Side-chain replacements in a minibinder against Mu-like prophage protein gp16

The starting design is a 91-residue minibinder with five helices, modelled against the bacterial Mu-like prophage protein gp16. All structures and binding outcomes described here are computed, and none has been measured.

Target sequence: MGMSLSADRRRALLGLAHKAAIDLGMDEQTRRMAQAAFAGHESLRDFSDEQLVAWCWELKRRGADIGIPAPAPLGGSGFGRPTPAQWATIERLVASLGLSDDGFRSFVKRTTGLDLPRFMTRADASKVITGLERWARSRGVDTRSKTRQAIEALMGDGDV

Starting binder sequence: MKRRKLTRKEKEEIIEDQGDSAEGLISDLQAFEGMDEDDRIDLAYLMLIRLKKNPKEAEKLSEYLSENMPPEMQKKFIKFVKRKLKERAKR

The predicted pose of the binder on its target:
């Protein structure tokens, strides 16, 4: 039995294969024909796990830079630290709630267990944001970011 | 140096291969961090449209975008979405 990919790994390789083909200058038709010639399927969704891995290696052999690990997240330069967008959101929420520095530190400690906010990971910051948003909503304060508001308007559009 | 623009068909195939999985769609956005910013915004928009019928997955993607897009990119994304909403309101 061949080794299968985890769902997370397969998802990552699907994205990397598309990016690699684009970097190599393949248009859609060229990519689909190359994939059919390589594995008998025009679409990556029909590749077996083994075929997808082999195709990623073939794209790398052709000169694509599909490194492992994946590229860093959109946010901060350090893996695991809160992103600039996360910090901006936290600062806005803290201001909206009128929290002092001590109030914020106490909230972070209750939410994450950390004594100092500077030690938060991205996951910690996400939890803190969720908690601060919930707190603001309970006080009747609309502190949704402009991005969240735009997305919510989009998702609520009655487009037929 | 010009970055290659993505066609609509390419965007649709990138998205379709991930199904309705927010984690998969996020993986695509991560893989495409070096691509043209306007194409990345359009990809994110199309992903949200795909997830309209799946609110739990849409919320995961929304959280990712709000926490991970650089602030300047978020400004462009907001303008893009507002324009799309105006176009729909004219139906």
């Amino acid at each position: 039995m061949g080794m299968s990919l985890s769902a997370d790994r397969r998802r990552a390789l699907l994205g990397l294969a598309h990016k690699a083909a684009i970097d190599l200058g393949m248009d859609e038709q060229t990519r689909r024909m190359a994939q059919a010639a390589f594995a008998g399927h025009e679409s990556l969704r029909d590749f077996s796990d083994e075929q997808l891995v082999a195709w990623c290696w073939e794209l790398k052999r052709r000169g694509a830079d599909i490194g492992i690990p994946a590229p860093a997240p959109l946010g901060g330069s350090g893996f695991g630290r809160p992103t600039p967008a996360q910090w901006a959101t936290i600062e806005r929420l803290v201001a909206s709630l009128g929290l002092s520095d001590d109030g914020f530190r106490s909230f972070v400690k209750r939410t994450t267990g950390l004594d100092l906010p500077r030690f938060m990971t991205r996951a910690d910051a996400s939890k803190v944001i969720t908690g601060l948003e919930r707190w603001a909503r309970s006080r009747g304060v609309d502190t949704r970011s402009k991005t969240r508001q735009a997305i919510e308007a989009l998702m609520g559009d009655g487009d037929v | 140096m010009k970055r290659r623009k993505l066609t609509r068909k390419e965007k649709e195939e990138i998205i379709e291969d991930q199904g309705d999985s927010a984690e998969g769609l996020i993986s695509d956005l991560q893989a495409f961090e070096g691509m043209d910013e306007d194409d990345r915004i359009d990809l994110a928009y199309l992903m949200l449209i795909r997830l309209k019928k799946n609110p739990k997955e849409a919320e995961k993607l929304s959280e990712y975008l709000s926490e991970n897009m650089p602030p300047e990119m978020q400004k462009k994304f907001i303008k893009f979405v507002k324009r799309k909403l105006k176009e729909r309101a004219k139906r």

Binder helices 1 and 2 lie against the target's N-terminal region. There, binder F32 rests on target H18, K19 and I22, binder D17 hydrogen-bonds to target H18 and S43, and binder E13 and E16 form salt bridges with target arginines. Helices 3 to 5 mainly meet the target's C-terminal stretch, around T147, I151 and L154. Each variant is made from, and compared with, the parent sequence, meaning the best design up to that point.

Variant 1. Predicted binding to the target after S62L+Q74N: sharply reduced. In the parent, S62 in helix 4 lies against target I151, and Q74 in helix 5 hydrogen-bonds to target T147. Leucine may crowd the first site, and the shorter asparagine may fall short at the second, but the variant cannot be placed reliably enough to tell. The starting design remains the parent sequence.

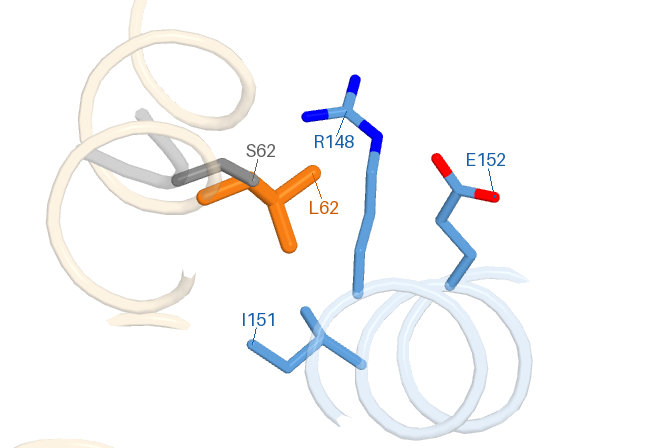
S62L near target R148, I151 and E152, with the old side chain in gray, the new one in orange and target residues in blue. Dashes in these pictures mark polar contacts in a single prediction; the description keeps to bonds found in a majority of the models.

Variant 2. E16W+A31Y+I49F is worth a look, because it is predicted to impair binding. In helix 1, tryptophan trades the salt bridge between E16 and target R45 for simple contact. In helix 2, Y31 keeps alanine's contacts with target G15 and L16 and also reaches A12 and K19. In helix 3, F49 still meets target L154, but binder L48 no longer does. The added bulk evidently does not pay, although no single replacement can be blamed, and none is kept.

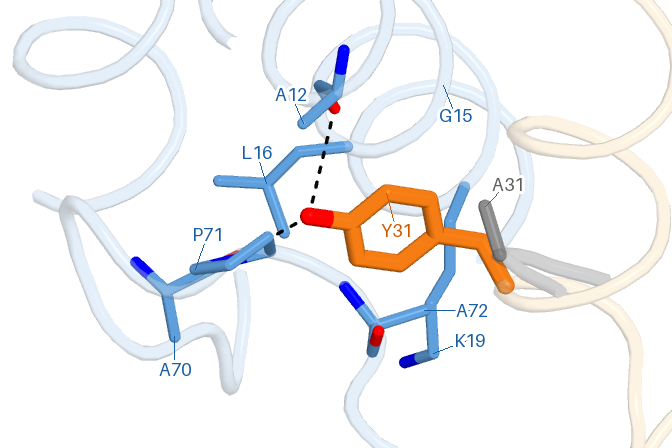
A31Y with target A12, G15, L16 and K19.

Variant 3. As for E16Y+D17N+Y45R, the binder is expected to end up binding worse. The replacements remove two negative charges from helix 1, near target R45 and H18, and put a charged group where Y45 of helix 3 lay against target L154. Either change could plausibly hurt, but there is no dependable model of the new complex. The parent sequence stands.

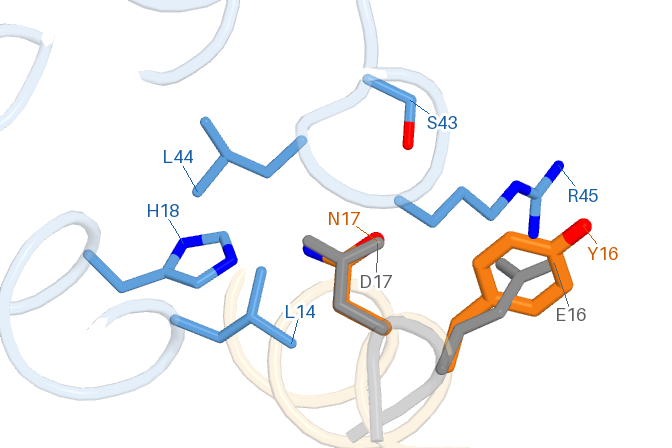
D17N and E16Y laid onto the parent's pose, near target H18, S43 and R45.

Variant 4. Predicted binding to the target after S66Q: improved, tentatively. Serine in helix 4 touches only target R148. The longer glutamine keeps that contact, adds target T147 and hydrogen-bonds to target S145. The reach of its amide seems to outweigh a lost contact between binder L65 and target I151. S66Q enters the parent sequence.

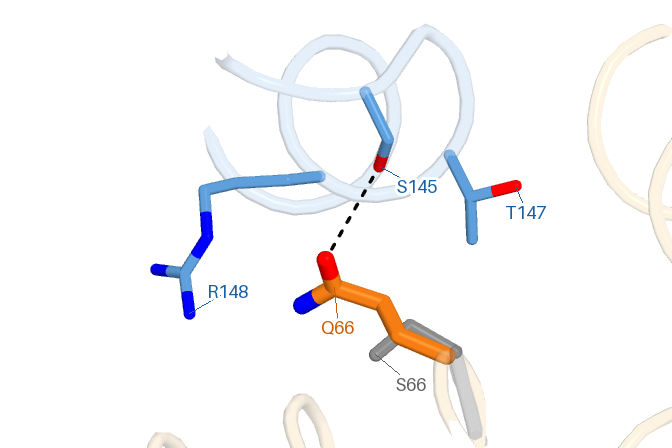
S66Q with target S145, T147 and R148.

Variant 5. I14S+R88H deserves a look, because it greatly impairs modelled binding. I14 in helix 1 sits against target H18, while R88 in helix 5 forms a salt bridge with target D157 and a hydrogen bond to the backbone of D159. Serine offers much less nonpolar surface, and histidine is shorter than arginine and mostly uncharged, so both sites may suffer. No trustworthy pose emerges, and the pair is discarded.

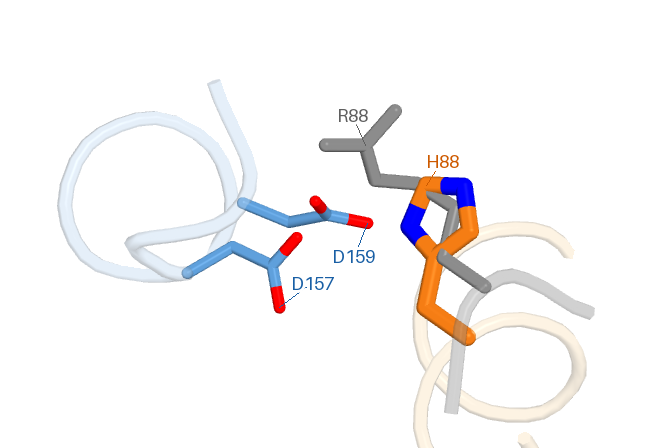
R88H laid onto the parent's pose, near target D157 and D159.

Variant 6. As for E16D+D17Y+S27E, the binder ends up with weaker predicted binding. D16 keeps its charge but loses the salt bridge to target R45. Y17 still hydrogen-bonds to target H18 but gives up S43 and R45, and position 27 in helix 2 moves from target R11 to A12. Binder Q18, E23 and A31 also lose contacts, which suggests that the first two helices sit less snugly. The parent sequence is unchanged.

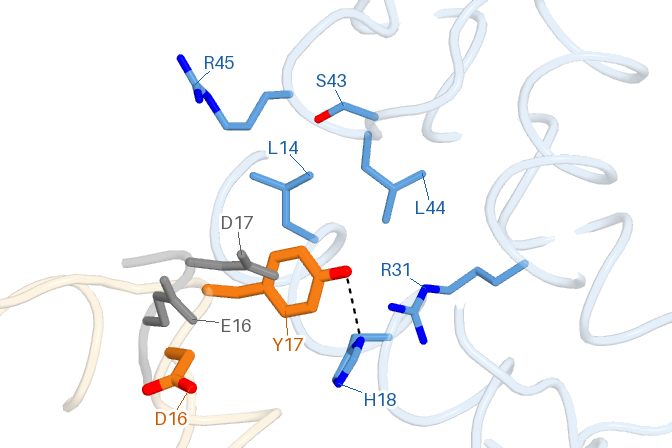
D17Y and E16D with target H18, S43, L44 and R45.

Variant 7. Computed binding to the target after M35Y: improved, tentatively. Methionine, in the loop after helix 2, only grazes target I22. Tyrosine lies against both K19 and I22 of the target and hydrogen-bonds to D23, while binder D17 gains contact with target L44. A ring tipped with a hydroxyl appears well suited to this patch, where aliphatic surface adjoins a carboxylate. M35Y is carried forward.

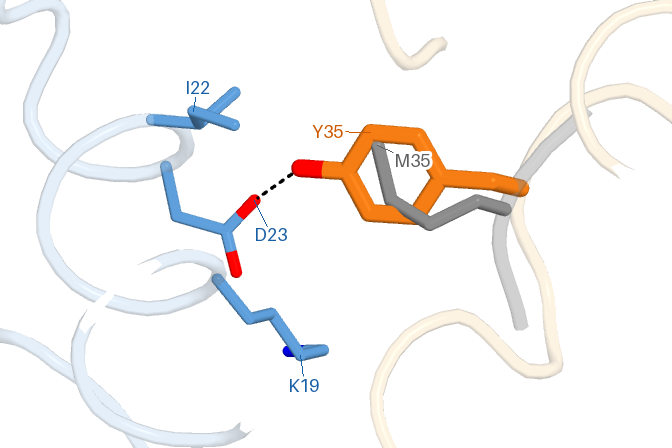
M35Y with target K19, I22 and D23.

Variant 8. R3K+Q66R+E67S is worth a look, because it hardly moves predicted binding. K3, in the N-terminal loop, preserves arginine's salt bridge to target D23. In helix 4, R66 loses the hydrogen bond to target S145 and brings a positive charge close to target R148, while S67 keeps a backbone hydrogen bond to target T83 but lets go of Q86. The contacts do not explain why these losses cost so little. The replacements are not adopted.

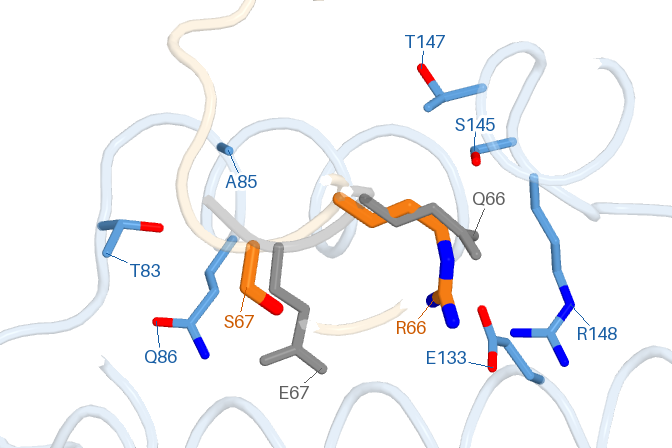
Q66R and E67S with target T83, Q86, S145 and R148.

Variant 9. As for K52R, the binder is predicted to bind about as well as before. Lysine in helix 3 touches target M155 and V160 and hydrogen-bonds to the backbone of D157, whereas arginine retains only M155. Binder V81 gains contact with target L154, and binder L85 loses target D157. The lysine's hold on the target's tail may therefore matter little. The parent sequence keeps K52.

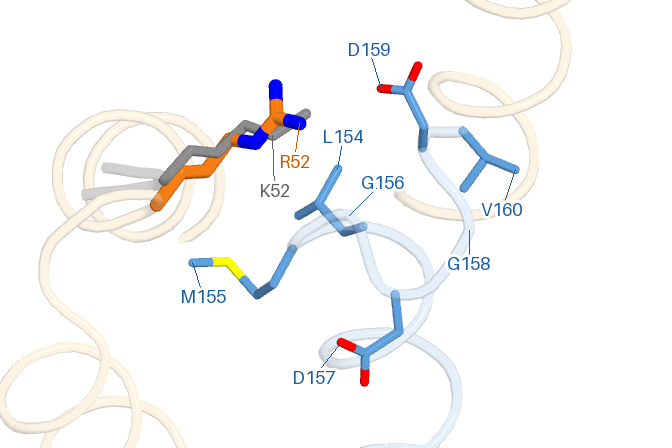
K52R beside target residues L154 to V160.

Variant 10. Predicted binding to the target after D17Y+Y35R+E67T: greatly reduced. Y17 loses aspartate's contacts with target H18, L44 and R45, and R35 loses tyrosine's with target K19, I22 and D23. T67 holds only the backbone hydrogen bond to target T83. The binder shifts, drawing its L6 and K9 away from target I22 and E28. Disruption at positions 17 and 35 is a likely cause, though their effects cannot be separated, and the variant is dropped.

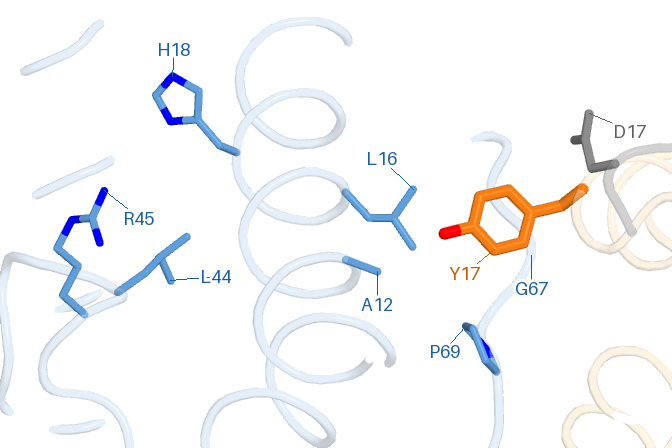
D17Y with target H18, L44 and R45 among the residues shown.

Variant 11. E23K+E67K+R88K merits a look, because it is expected to weaken binding. K23 in helix 2 stays against target R11 but loses L74, and K67 gives up the hydrogen bonds to target T83 and Q86. K88 retains the salt bridge to target D157 without the bond to D159, and binder Q74 parts from target T147. A positive charge beside target R11 may add to the cost of the lost bonds. None of the lysines is kept.

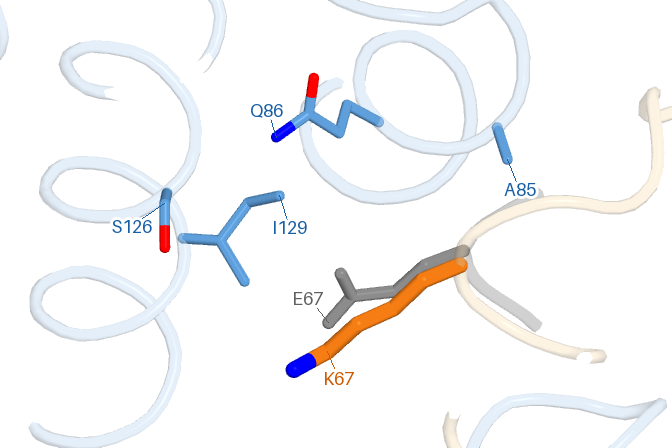
E67K with target A85, Q86, S126 and I129.

Variant 12. As for Y45P, the binder ends up binding worse in the model. Tyrosine leans on target L154, which proline scarcely reaches. Proline also lacks the backbone NH that sustains a helix, so distortion of helix 3 could explain why binder E10, E67 and I78 lose contacts too, although D17 regains its bond to target S43. Y45 stays in the parent sequence.

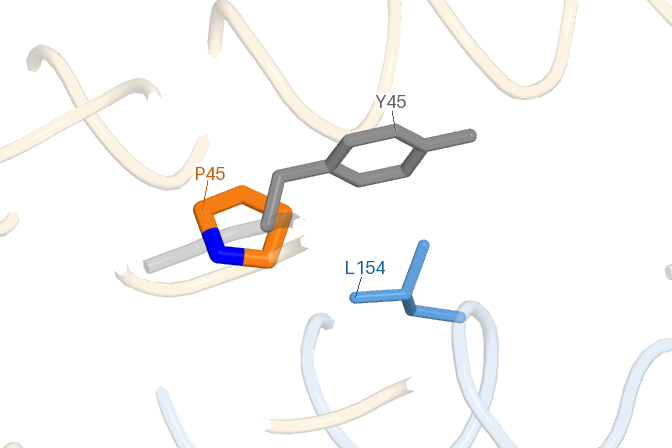
Y45P with target L154.

Variant 13. Predicted binding to the target after E16F+I49L+E67T: unchanged, tentatively. F16 rests against target R45 in place of the salt bridge, L49 preserves the contact with target L154, and T67 touches target Q86 without hydrogen-bonding to it. New interactions of binder D17 with target S43 and binder E63 with target R148 may compensate. The E16 salt bridge thus appears dispensable, at least in this combination. The parent sequence is retained.

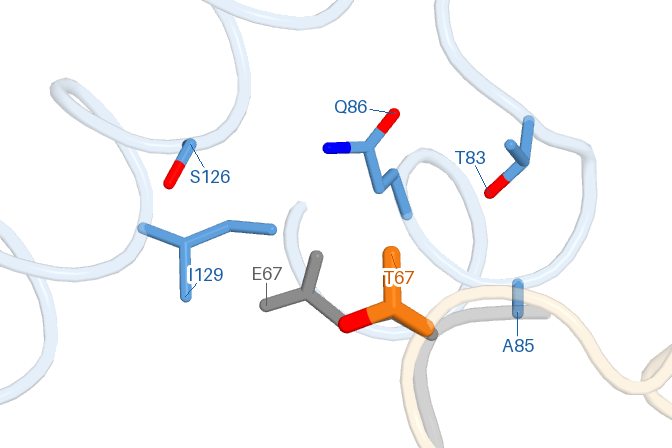
E67T with target T83, A85, Q86, S126 and I129.

Variant 14. D28S+D36P is worth a look, because it is predicted to improve binding. Position 28 in helix 2 only brushes target G15 before and after, and loop position 36 has no stable target contact in either form. Binder D17 settles against target H18, but the contacts otherwise leave the gain unexplained. One possibility is that proline stiffens the loop that carries Y35. Both replacements join the parent sequence.

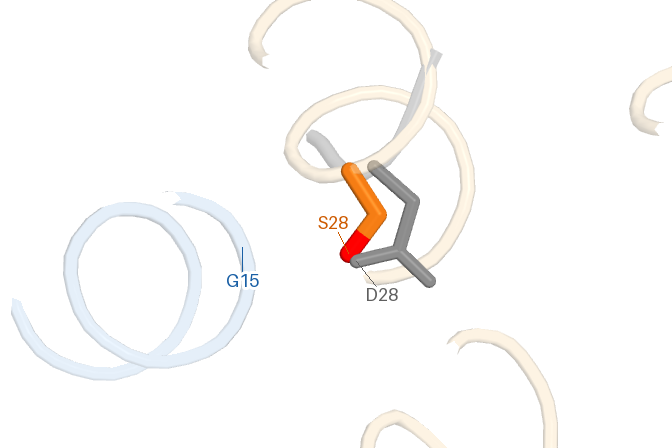
D28S with target G15.

Variant 15. As for R83E, the binder ends up with about the same computed binding. Neither side chain at this helix 5 position engages the target steadily, which probably explains why a charge reversal is tolerated. Binder A31 picks up contact with target L16, to no clear benefit. R83E is not carried forward.

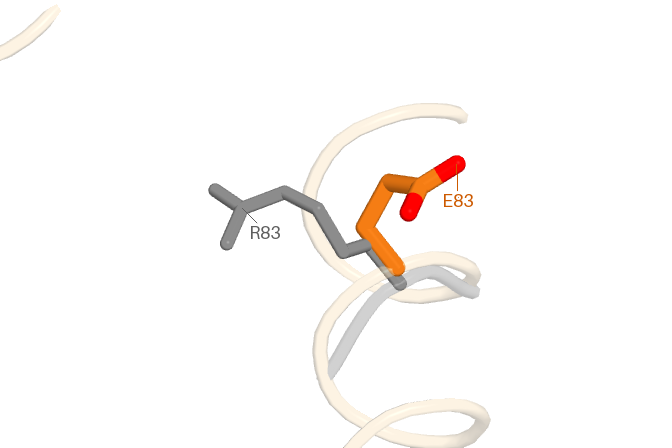
R83E, with no target residue near enough to be drawn.

Variant 16. Predicted binding to the target after I49E+K52A+V81W: improved, tentatively. In the parent, I49 and K52 in helix 3 and V81 in helix 5 together contact target A150, L154, M155 and V160. None of the new side chains makes a lasting target contact. The pose changes, and binder Y45 and L48 also lose contacts with the C-terminal stretch. Meanwhile binder Q30 gains a hydrogen bond to target R118, and binder E33 approaches the like-charged target D102. The gain may come from the new arrangement as a whole, and no one replacement can be credited. All three are adopted.

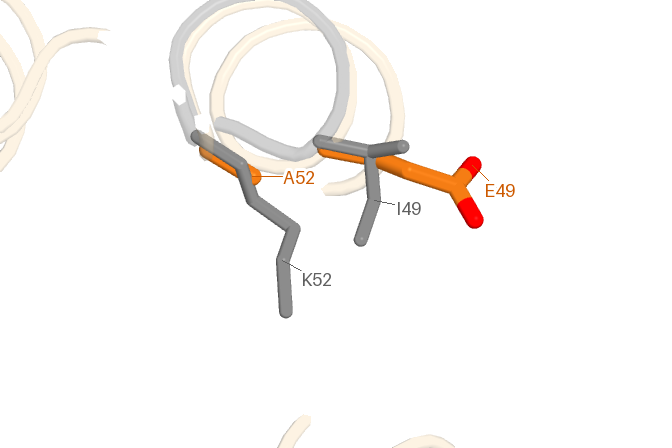
K52A and I49E, with the old binder laid onto the new pose and no target residue near enough to be drawn.

Variant 17. F32V is worth a look, because it severely impairs predicted binding. The phenylalanine in helix 2 spans target H18, K19 and I22, and with valine the binder finds no convincing placement. Valine is probably too short to cover that surface, and its branched shape is also less favorable in a helix. As the only change, it points directly to the importance of F32, which is retained.

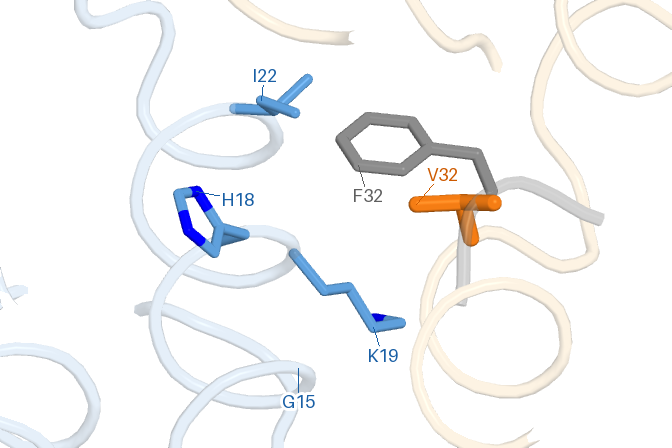
F32V with target G15, H18, K19 and I22.

The best design overall is variant 16, which carries D28S+M35Y+D36P+I49E+K52A+S66Q+V81W. It is predicted to bind far better than the starting design, and its interface is modelled with confidence.

Final binder sequence: MKRRKLTRKEKEEIIEDQGDSAEGLISSLQAFEGYPEDDRIDLAYLMLERLAKNPKEAEKLSEYLQENMPPEMQKKFIKFWKRKLKERAKR

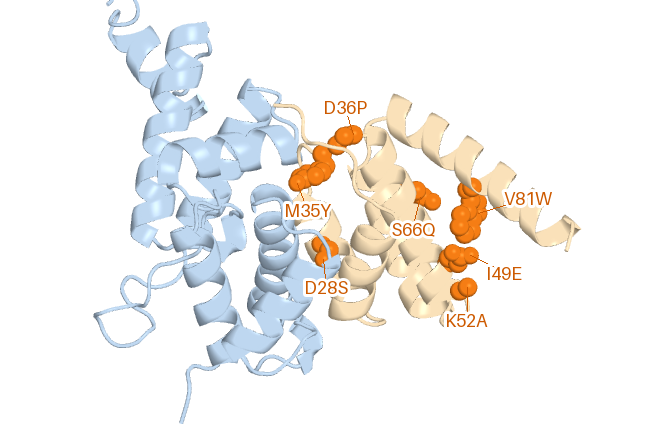
The final complex, with the target in pale blue, the binder in pale orange and the side chains that differ from the start as orange spheres.

The predictions favor a binder that covers target H18, K19 and I22 with aromatic side chains. Phenylalanine at binder position 32 and tyrosine at 35, which also hydrogen-bonds to target D23, are each supported by a single replacement. Nonpolar binder L6 and I14 border this patch. Aspartate appears preferable at position 17, against target H18, L44 and R45, although positions 14 and 17 are only ever changed alongside others.

Around this center, the modelled interface matches target arginines with acidic or polar binder residues: E13 with R31, E16 with R45, Q18 and E23 with R11, S27 and Q30 with R118, and E33 with R105. Of these, position 16 seems able to accept phenylalanine. Helices 3 to 5, including the once helpful Q66, make no steady contact in the final pose, so a grip on the target's C-terminal stretch appears optional. The predictions argue against shrinking F32 or putting proline at position 45 within helix 3 and, less certainly, against shrinking I14, replacing D17 or placing positive charge at binder positions 23 and 35.